The PilZ domain-containing protein of Vibrio poses a mixed chemical problem: its site sets lysines and arginines, whose charges need water or polar partners, beside aromatic and aliphatic groups that a binder can bury.

The target sequence is: MTMQNHDDQKRKYYRLKYPVKALPRVRINGDVYHVNEVSEGGLRVTLSSIHQFHQGLMIRGTLQLLNCVLAIEGRILRFDQDEVVLKLSKGPSFKHMAAEQRYLLQHFPTHIHMLRRAAANQVA

The starting design, a 68-residue minibinder, is: NEPFDFDSGDEVVFVLIDMMIDFKLQNPDASKKEKKAFAQKIINLFEENAGGDKKAEKKLKKQLKALI

Co-folded model of the target and the binder:
Amino acid sequence: MTMQNHDDQKRKYYRLKYPVKALPRVRINGDVYHVNEVSEGGLRVTLSSIHQFHQGLMIRGTLQLLNCVLAIEGRILRFDQDEVVLKLSKGPSFKHMAAEQRYLLQHFPTHIHMLRRAAANQVA
Amino acid sequence: NEPFDFDSGDEVVFVLIDMMIDFKLQNPDASKKEKKAFAQKIINLFEENAGGDKKAEKKLKKQLKALI
Repeated sequence: MTMQNHDDQKRKYYRLKYPVKALPRVRINGDVYHVNEVSEGGLRVTLSSIHQFHQGLMIRGTLQLLNCVLAIEGRILRFDQDEVVLKLSKGPSFKHMAAEQRYLLQHFPTHIHMLRRAAANQVA
Repeated sequence: NEPFDFDSGDEVVFVLIDMMIDFKLQNPDASKKEKKAFAQKIINLFEENAGGDKKAEKKLKKQLKALI
């Protein structure tokens, strides 16, 4: 009946992929980067130079979302092609994520619909 | 900044249910326990921001249950 103690409270975060026209920005060590995907526990950030970050590096920065600006803390988790994945110990709250979703639904409804269709069509 | 501002309880329900749908699409392997946990986060957020609207709350909980 109940499946407790296994995957309970595992970190399955709601993730937002942003349209190119409305990418969040993150400032780390004086440099600003575009952010492609945001969640409570992570960011995907576009790199201009891979030499600035190393796996496991602890970072602090400022994340500028569409509705707010907030401090973040975390570490470099891995590199995926031209992106770096950050694991956040301090990041957006669930309320921040809901407000971002509302903004995207209001201002970029086609983007949201396209993401949903792409996810549904990944049968092939 | 006001990161969370809705015009009505029905808008709140629409946005939050949309988030639940997207969560399921992003996590097709999510367990029932994981889906219930995410739905509870949604309910908590609704109660924090629009909890006085009992009709919308009932609608939200009904729709979330159907998605789990």

All structures and outcomes here are computed, with nothing measured in a laboratory.

The first candidate combines F4L and E34D. The binder's F4, in the N-terminal loop, rests on target K95, A98 and A99; its E34, in helix 2, touches target K12. Applied to the starting design, the pair is predicted to be binding-neutral and is set aside. L4 keeps the same partners, while D34 loses an apparently dispensable contact.

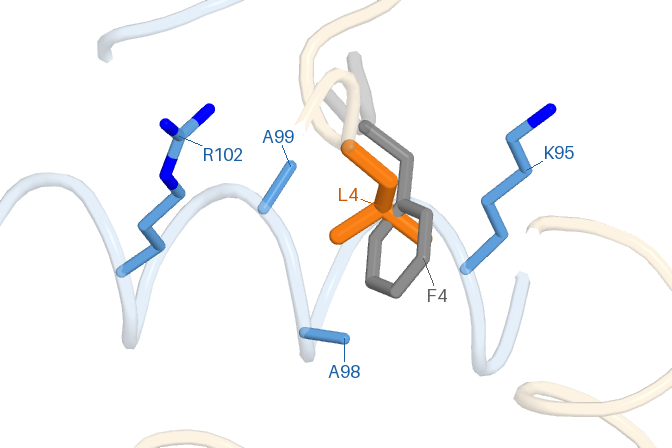
F4L near target K95, A98, A99 and R102, with the old side chain gray, the new one orange and target residues blue. Each close-up shows one of several predicted models, with close polar atoms joined by dashes; a bond that most other predictions lack is treated as absent in the text.

F6Y changes a loop residue lying against target R102, and N49L a helix 2 residue hydrogen-bonded to target K95. Swap in both and the design ends up a far stronger predicted binder, so both carry forward. Y6 stays on R102, L49 only grazes K95, and binder E48 gains a salt bridge to that lysine. The bridge may contribute, but neither edit can be credited alone.

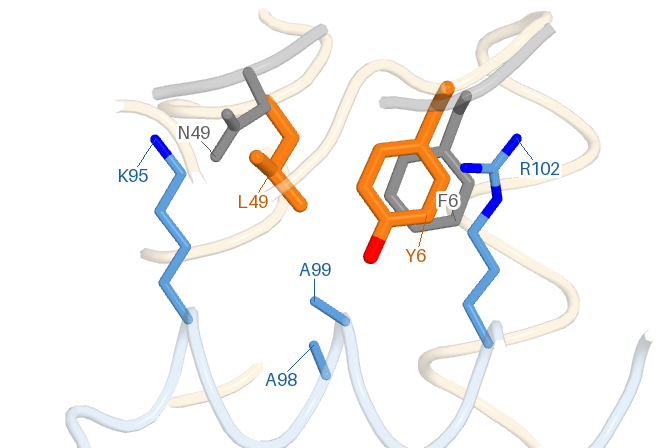
F6Y and N49L beside target K95, A98, A99 and R102.

D7L alters a loop residue brushing target R102, and F23Y a helix 1 ring on target K12. If you make these edits, predicted binding stays put, and neither is kept. Y23 holds its contact and L7 settles on R102, but binder D5 and Y6 let go of that arginine, perhaps an even trade.

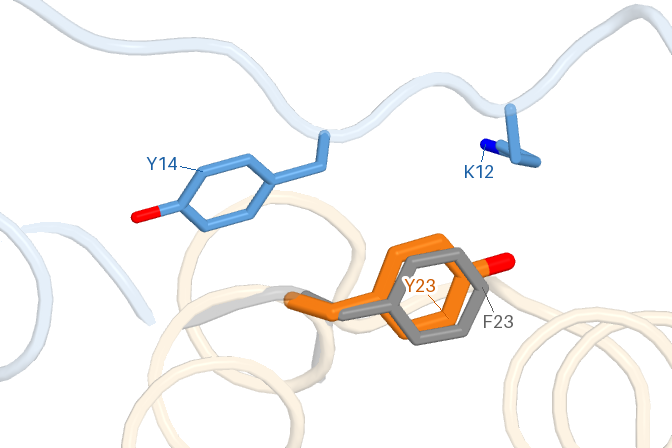
F23Y beside target K12 and Y14.

E2N replaces a loop glutamate that forms a salt bridge with target K95. After this edit, the binder shows a computed gain in affinity and becomes the best design so far. N2 has no lasting partner, but binder P3 shifts to target N67, and binder F4 gains target K95 and H96. Releasing the bridge may let the loop seat better.

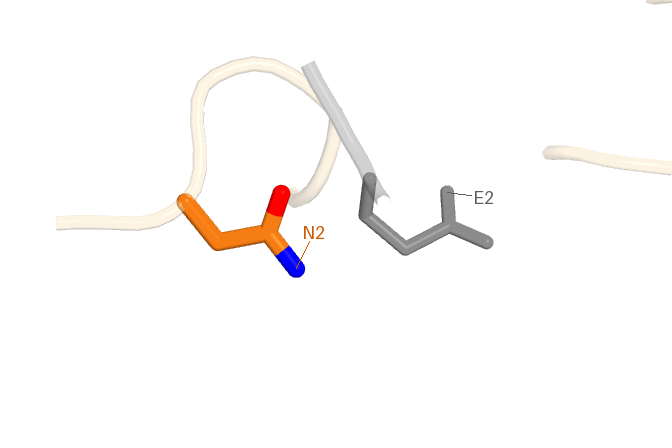
E2N, with the old binder laid onto the new pose.

N2S changes that free residue again, while D18S shortens a helix 1 aspartate that hydrogen-bonds to target Q101, touches L105 and pairs with R116. The modelled complex binds more tightly than the best design so far, and both edits are kept. S2 remains free; S18 hydrogen-bonds to Q101 and R116, and binder N27 gains a hydrogen bond to the target's Y13 backbone. A small hydroxyl may fit here better than a carboxylate, though its effect is not isolated.

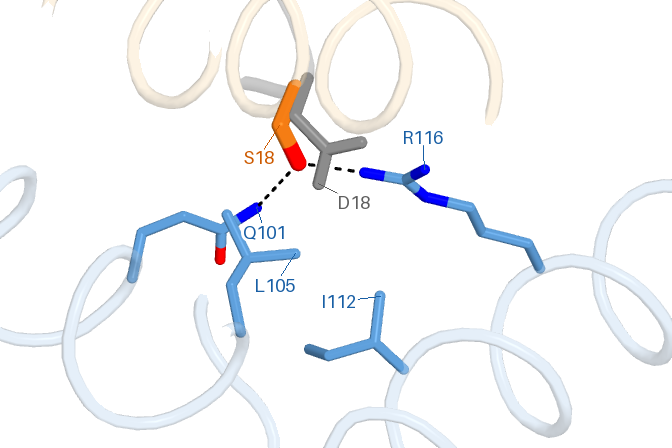
D18S among target Q101, L105, I112 and R116.

M19Y comes with E34W. The helix 1 methionine nestles among target Y14, F94, M97, A98 and Q101, and the glutamate touches target K12. Applied to the best design so far, the pair strongly disfavors predicted binding and is dropped. Both new rings keep the old partners, but binder D7, F14 and V15 lose contacts, suggesting that added bulk displaces helix 1.

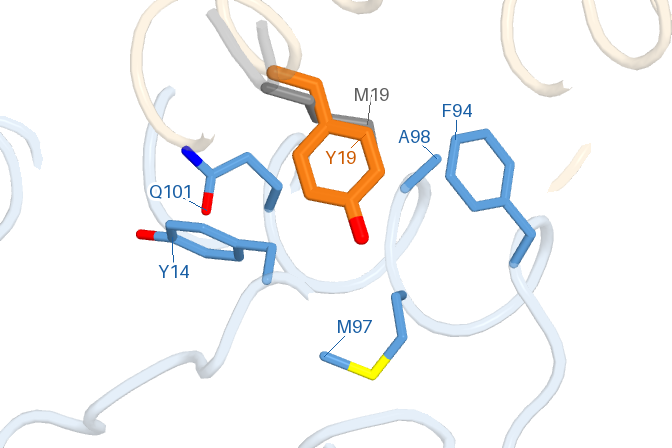
M19Y among target Y14, F94, M97, A98 and Q101.

M19F, again with E34W, changes the same pocket residue and lysine contact. Swap these in and the design ends up a weaker predicted binder, also dropped. Contacts shift as before, yet the loss is smaller, so burying tyrosine's hydroxyl probably costs extra. The remaining penalty could belong to either edit.

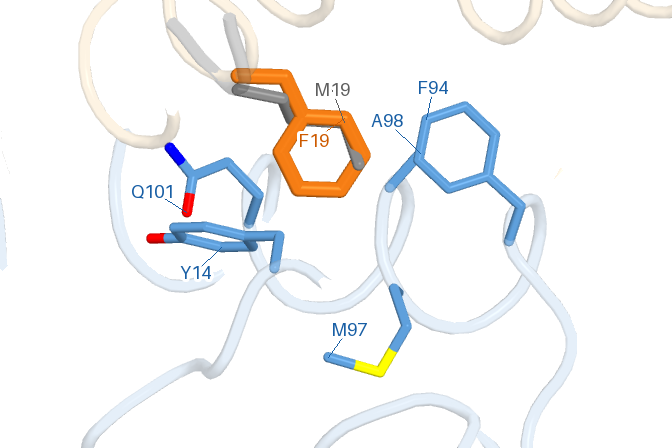
M19F among target Y14, F94, M97, A98 and Q101.

P28W enlarges a residue in the loop between the binder's helices, where it touches target V123. If you make this edit, expected binding holds level, and proline stays. Tryptophan reaches only the same valine, so its extra surface seems unused.

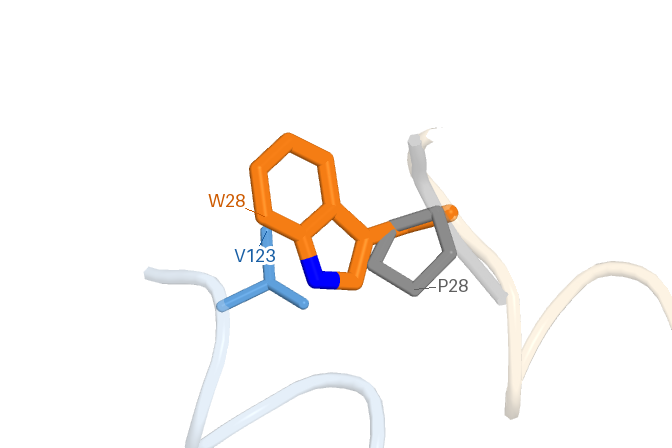
P28W beside target V123.

E48K reverses the helix 2 charge paired with target K95. After this edit, the binder shows predicted parity with the best design so far, which stands. K48 finds no stable partner, suggesting that this salt bridge adds little here.

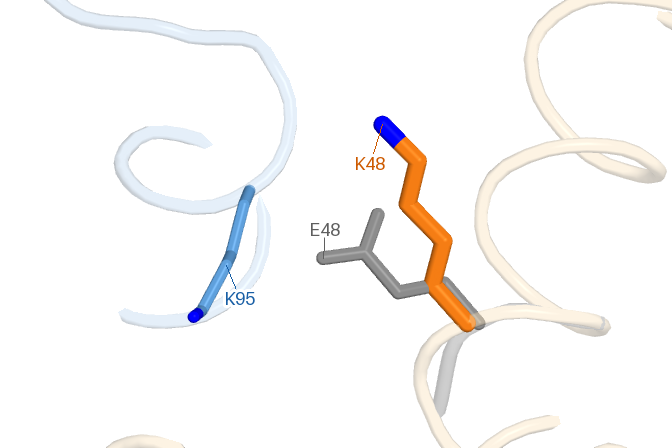
E48K beside target K95.

D5H changes a loop residue whose backbone hydrogen-bonds to target R102, and E48Y replaces the same partner of target K95. The modelled complex binds about as tightly as before, and neither edit is kept. Y48 hydrogen-bonds to K95, and H5 retains the backbone bond, which needs no particular side chain. Binder D7 loses its bridge to R102 without evident cost.

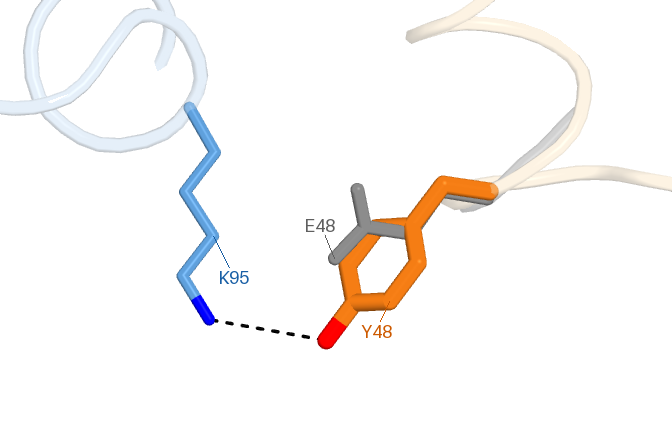
E48Y beside target K95.

I42M and L49W alter helix 2, where the isoleucine lies on target F94 and the leucine skims target K95. Applied together, they strongly disfavor predicted binding and are dropped. M42 keeps F94, while W49 presses on target K95 and A98. Binder P3 and F4 lose contacts, so the indole may crowd the N-terminal loop.

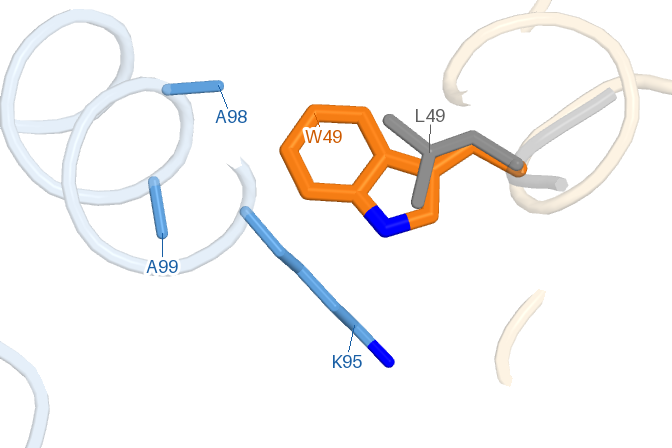
L49W near target K95, A98 and A99.

Y6F removes the hydroxyl from the ring on target R102; N27F replaces a loop asparagine that touches target K12 and bonds to the Y13 backbone. Swap in both and the candidate is predicted to bind much like the best design so far, which stands. F6 keeps R102, hinting that the hydroxyl matters little. F27 spreads over target K12, Y13 and R15, possibly offset by contacts lost along binder helix 1.

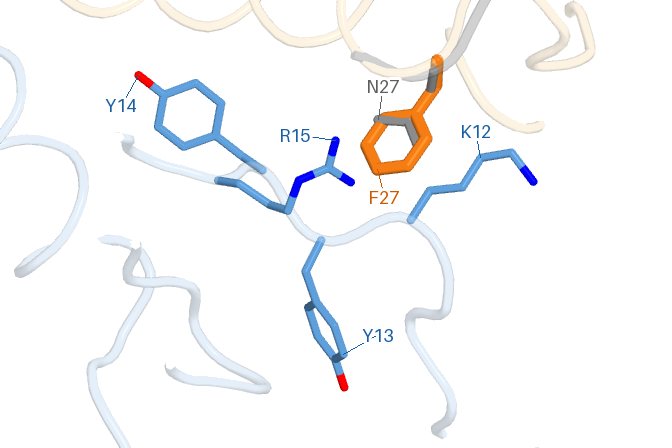
N27F near target K12, Y13, Y14 and R15.

N27F next accompanies D29G, which replaces a loop aspartate paired with target K12. If you make these edits, computed binding stays put, and neither carries forward. F27 lies as before and G29 loses contact, but binder E34 now bridges to K12, perhaps compensating.

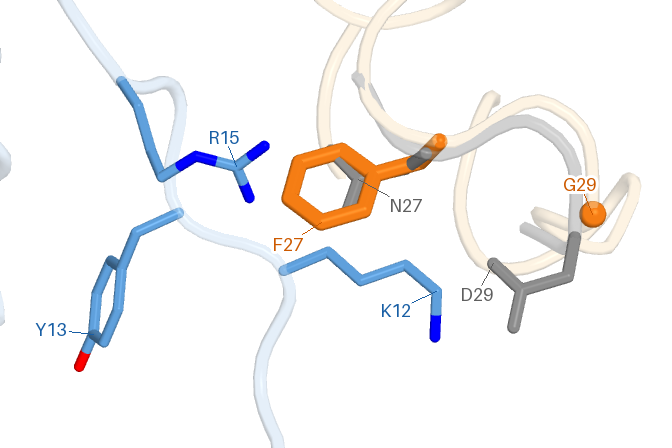
N27F and D29G near target K12, Y13 and R15.

K41R and I42S change helix 2 neighbors on target F94; the lysine also pairs with target E40. After these edits, predicted affinity is about level, and they are set aside. R41 keeps both partners but nears the like charge of target R11, while S42 scarcely reaches F94. The contacts do not explain this tolerance.

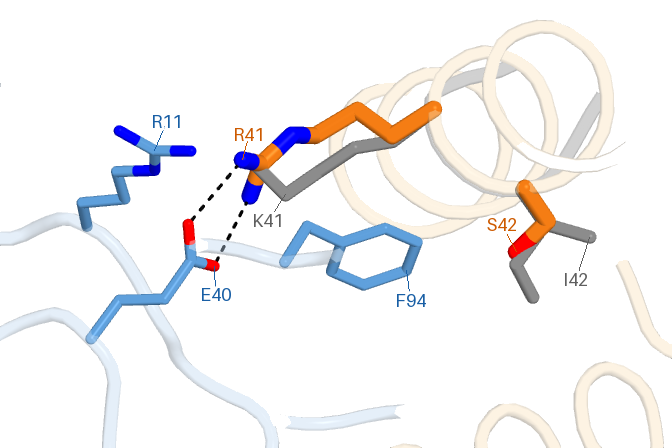
K41R and I42S near target R11, E40 and F94.

K41R returns with E11D, which shortens a helix 1 glutamate that pairs with target R102 and hydrogen-bonds to Q106. The modelled complex binds as tightly as the best design so far, which stands. The Q106 bond goes, but both salt bridges survive, which may be enough.

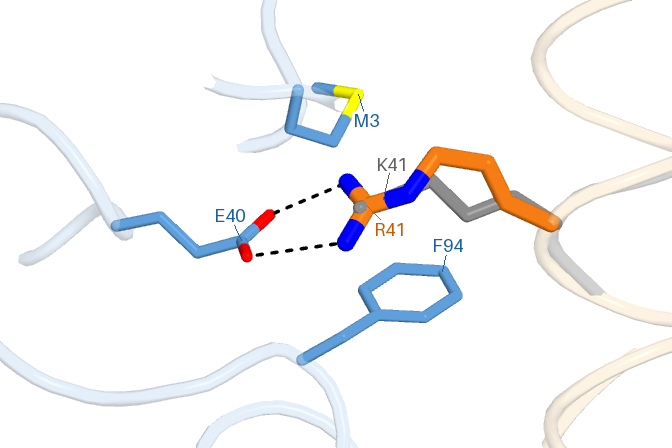
K41R near target M3, E40 and F94.

F4L replaces the ring now on target K95, H96 and A99, while L49F enlarges the leucine grazing K95. Applied to the best design so far, the pair disfavors predicted binding and is dropped. F49 leans on K95 and L4 loses its hold. Since F4L is tolerated in the first candidate, a ring at 49 may again be disturbing the loop, although the backgrounds differ.

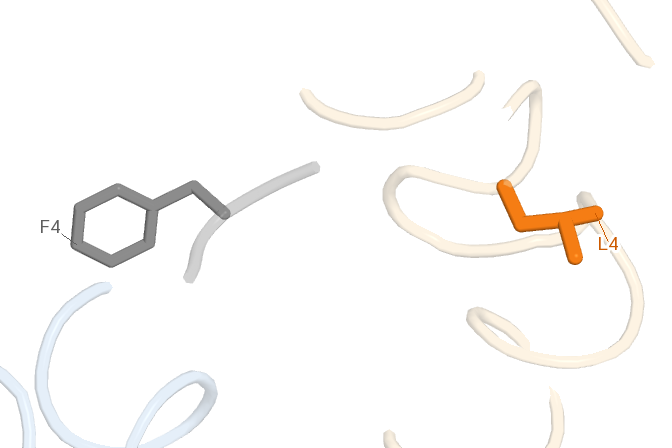
F4L, with the old binder laid onto the new pose.

D5G and E48H revisit the backbone bond to target R102 and the salt bridge to target K95. Swap them in and predicted binding ends up much the same, so neither is kept. G5 preserves the bond and H48 rests against K95; both positions appear permissive.

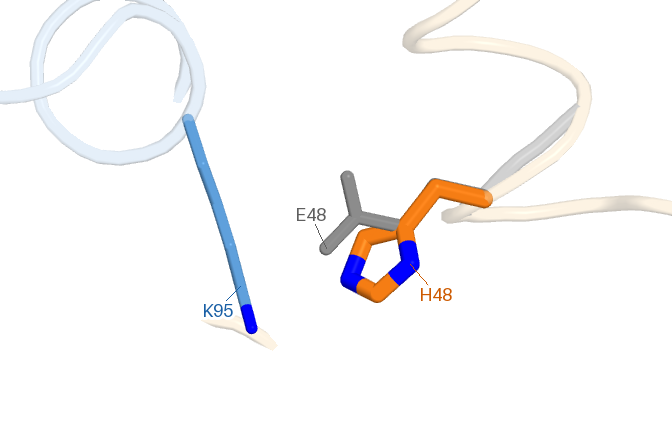
E48H beside target K95.

F23W enlarges the ring on target K12, Y13 and Y14, and D29V removes the charge paired with K12. If you make both edits, expected binding stays put, and the best design so far stands. W23 gives up Y13 but hydrogen-bonds to the K12 backbone, perhaps balancing the bridge that V29 cannot form.

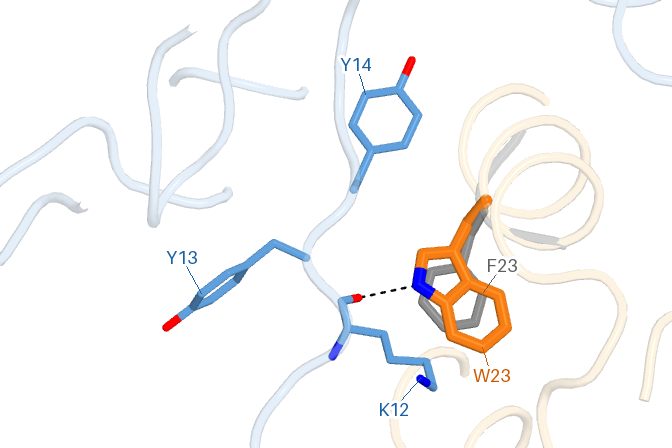
F23W near target K12, Y13 and Y14.

The best design overall carries E2S (by way of E2N), F6Y, D18S and N49L. Its interface is confidently modelled, and it is predicted to bind far better than the start.

Its sequence is: NSPFDYDSGDEVVFVLISMMIDFKLQNPDASKKEKKAFAQKIINLFEELAGGDKKAEKKLKKQLKALI

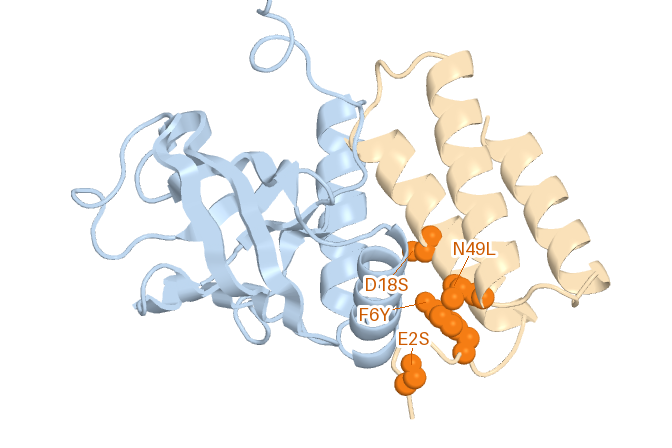
The final complex, with the target pale blue, the binder pale orange and side chains that differ from the start as orange spheres.

The predictions favor a binder that covers target Y14 and F94 with flexible methionine at 19, flanked by nonpolar F38 and L45, which are never varied. Beside this core they favor small, polar serine at 18, which joins binder D22 in engaging target Q101 and R116. The binder's N-terminal loop does best with an uncharged residue at 2 and F4 seated on the target helix, while a ring at 6 and an acid at 11 meet target R102.

At binder position 49 the predictions favor leucine. Aromatic rings there or at 19 are the choices to avoid, with the caution that each is tested alongside another edit. Binder positions 5, 23, 27 to 29 and 48 accept varied side chains, but extra bulk there brings no predicted gain.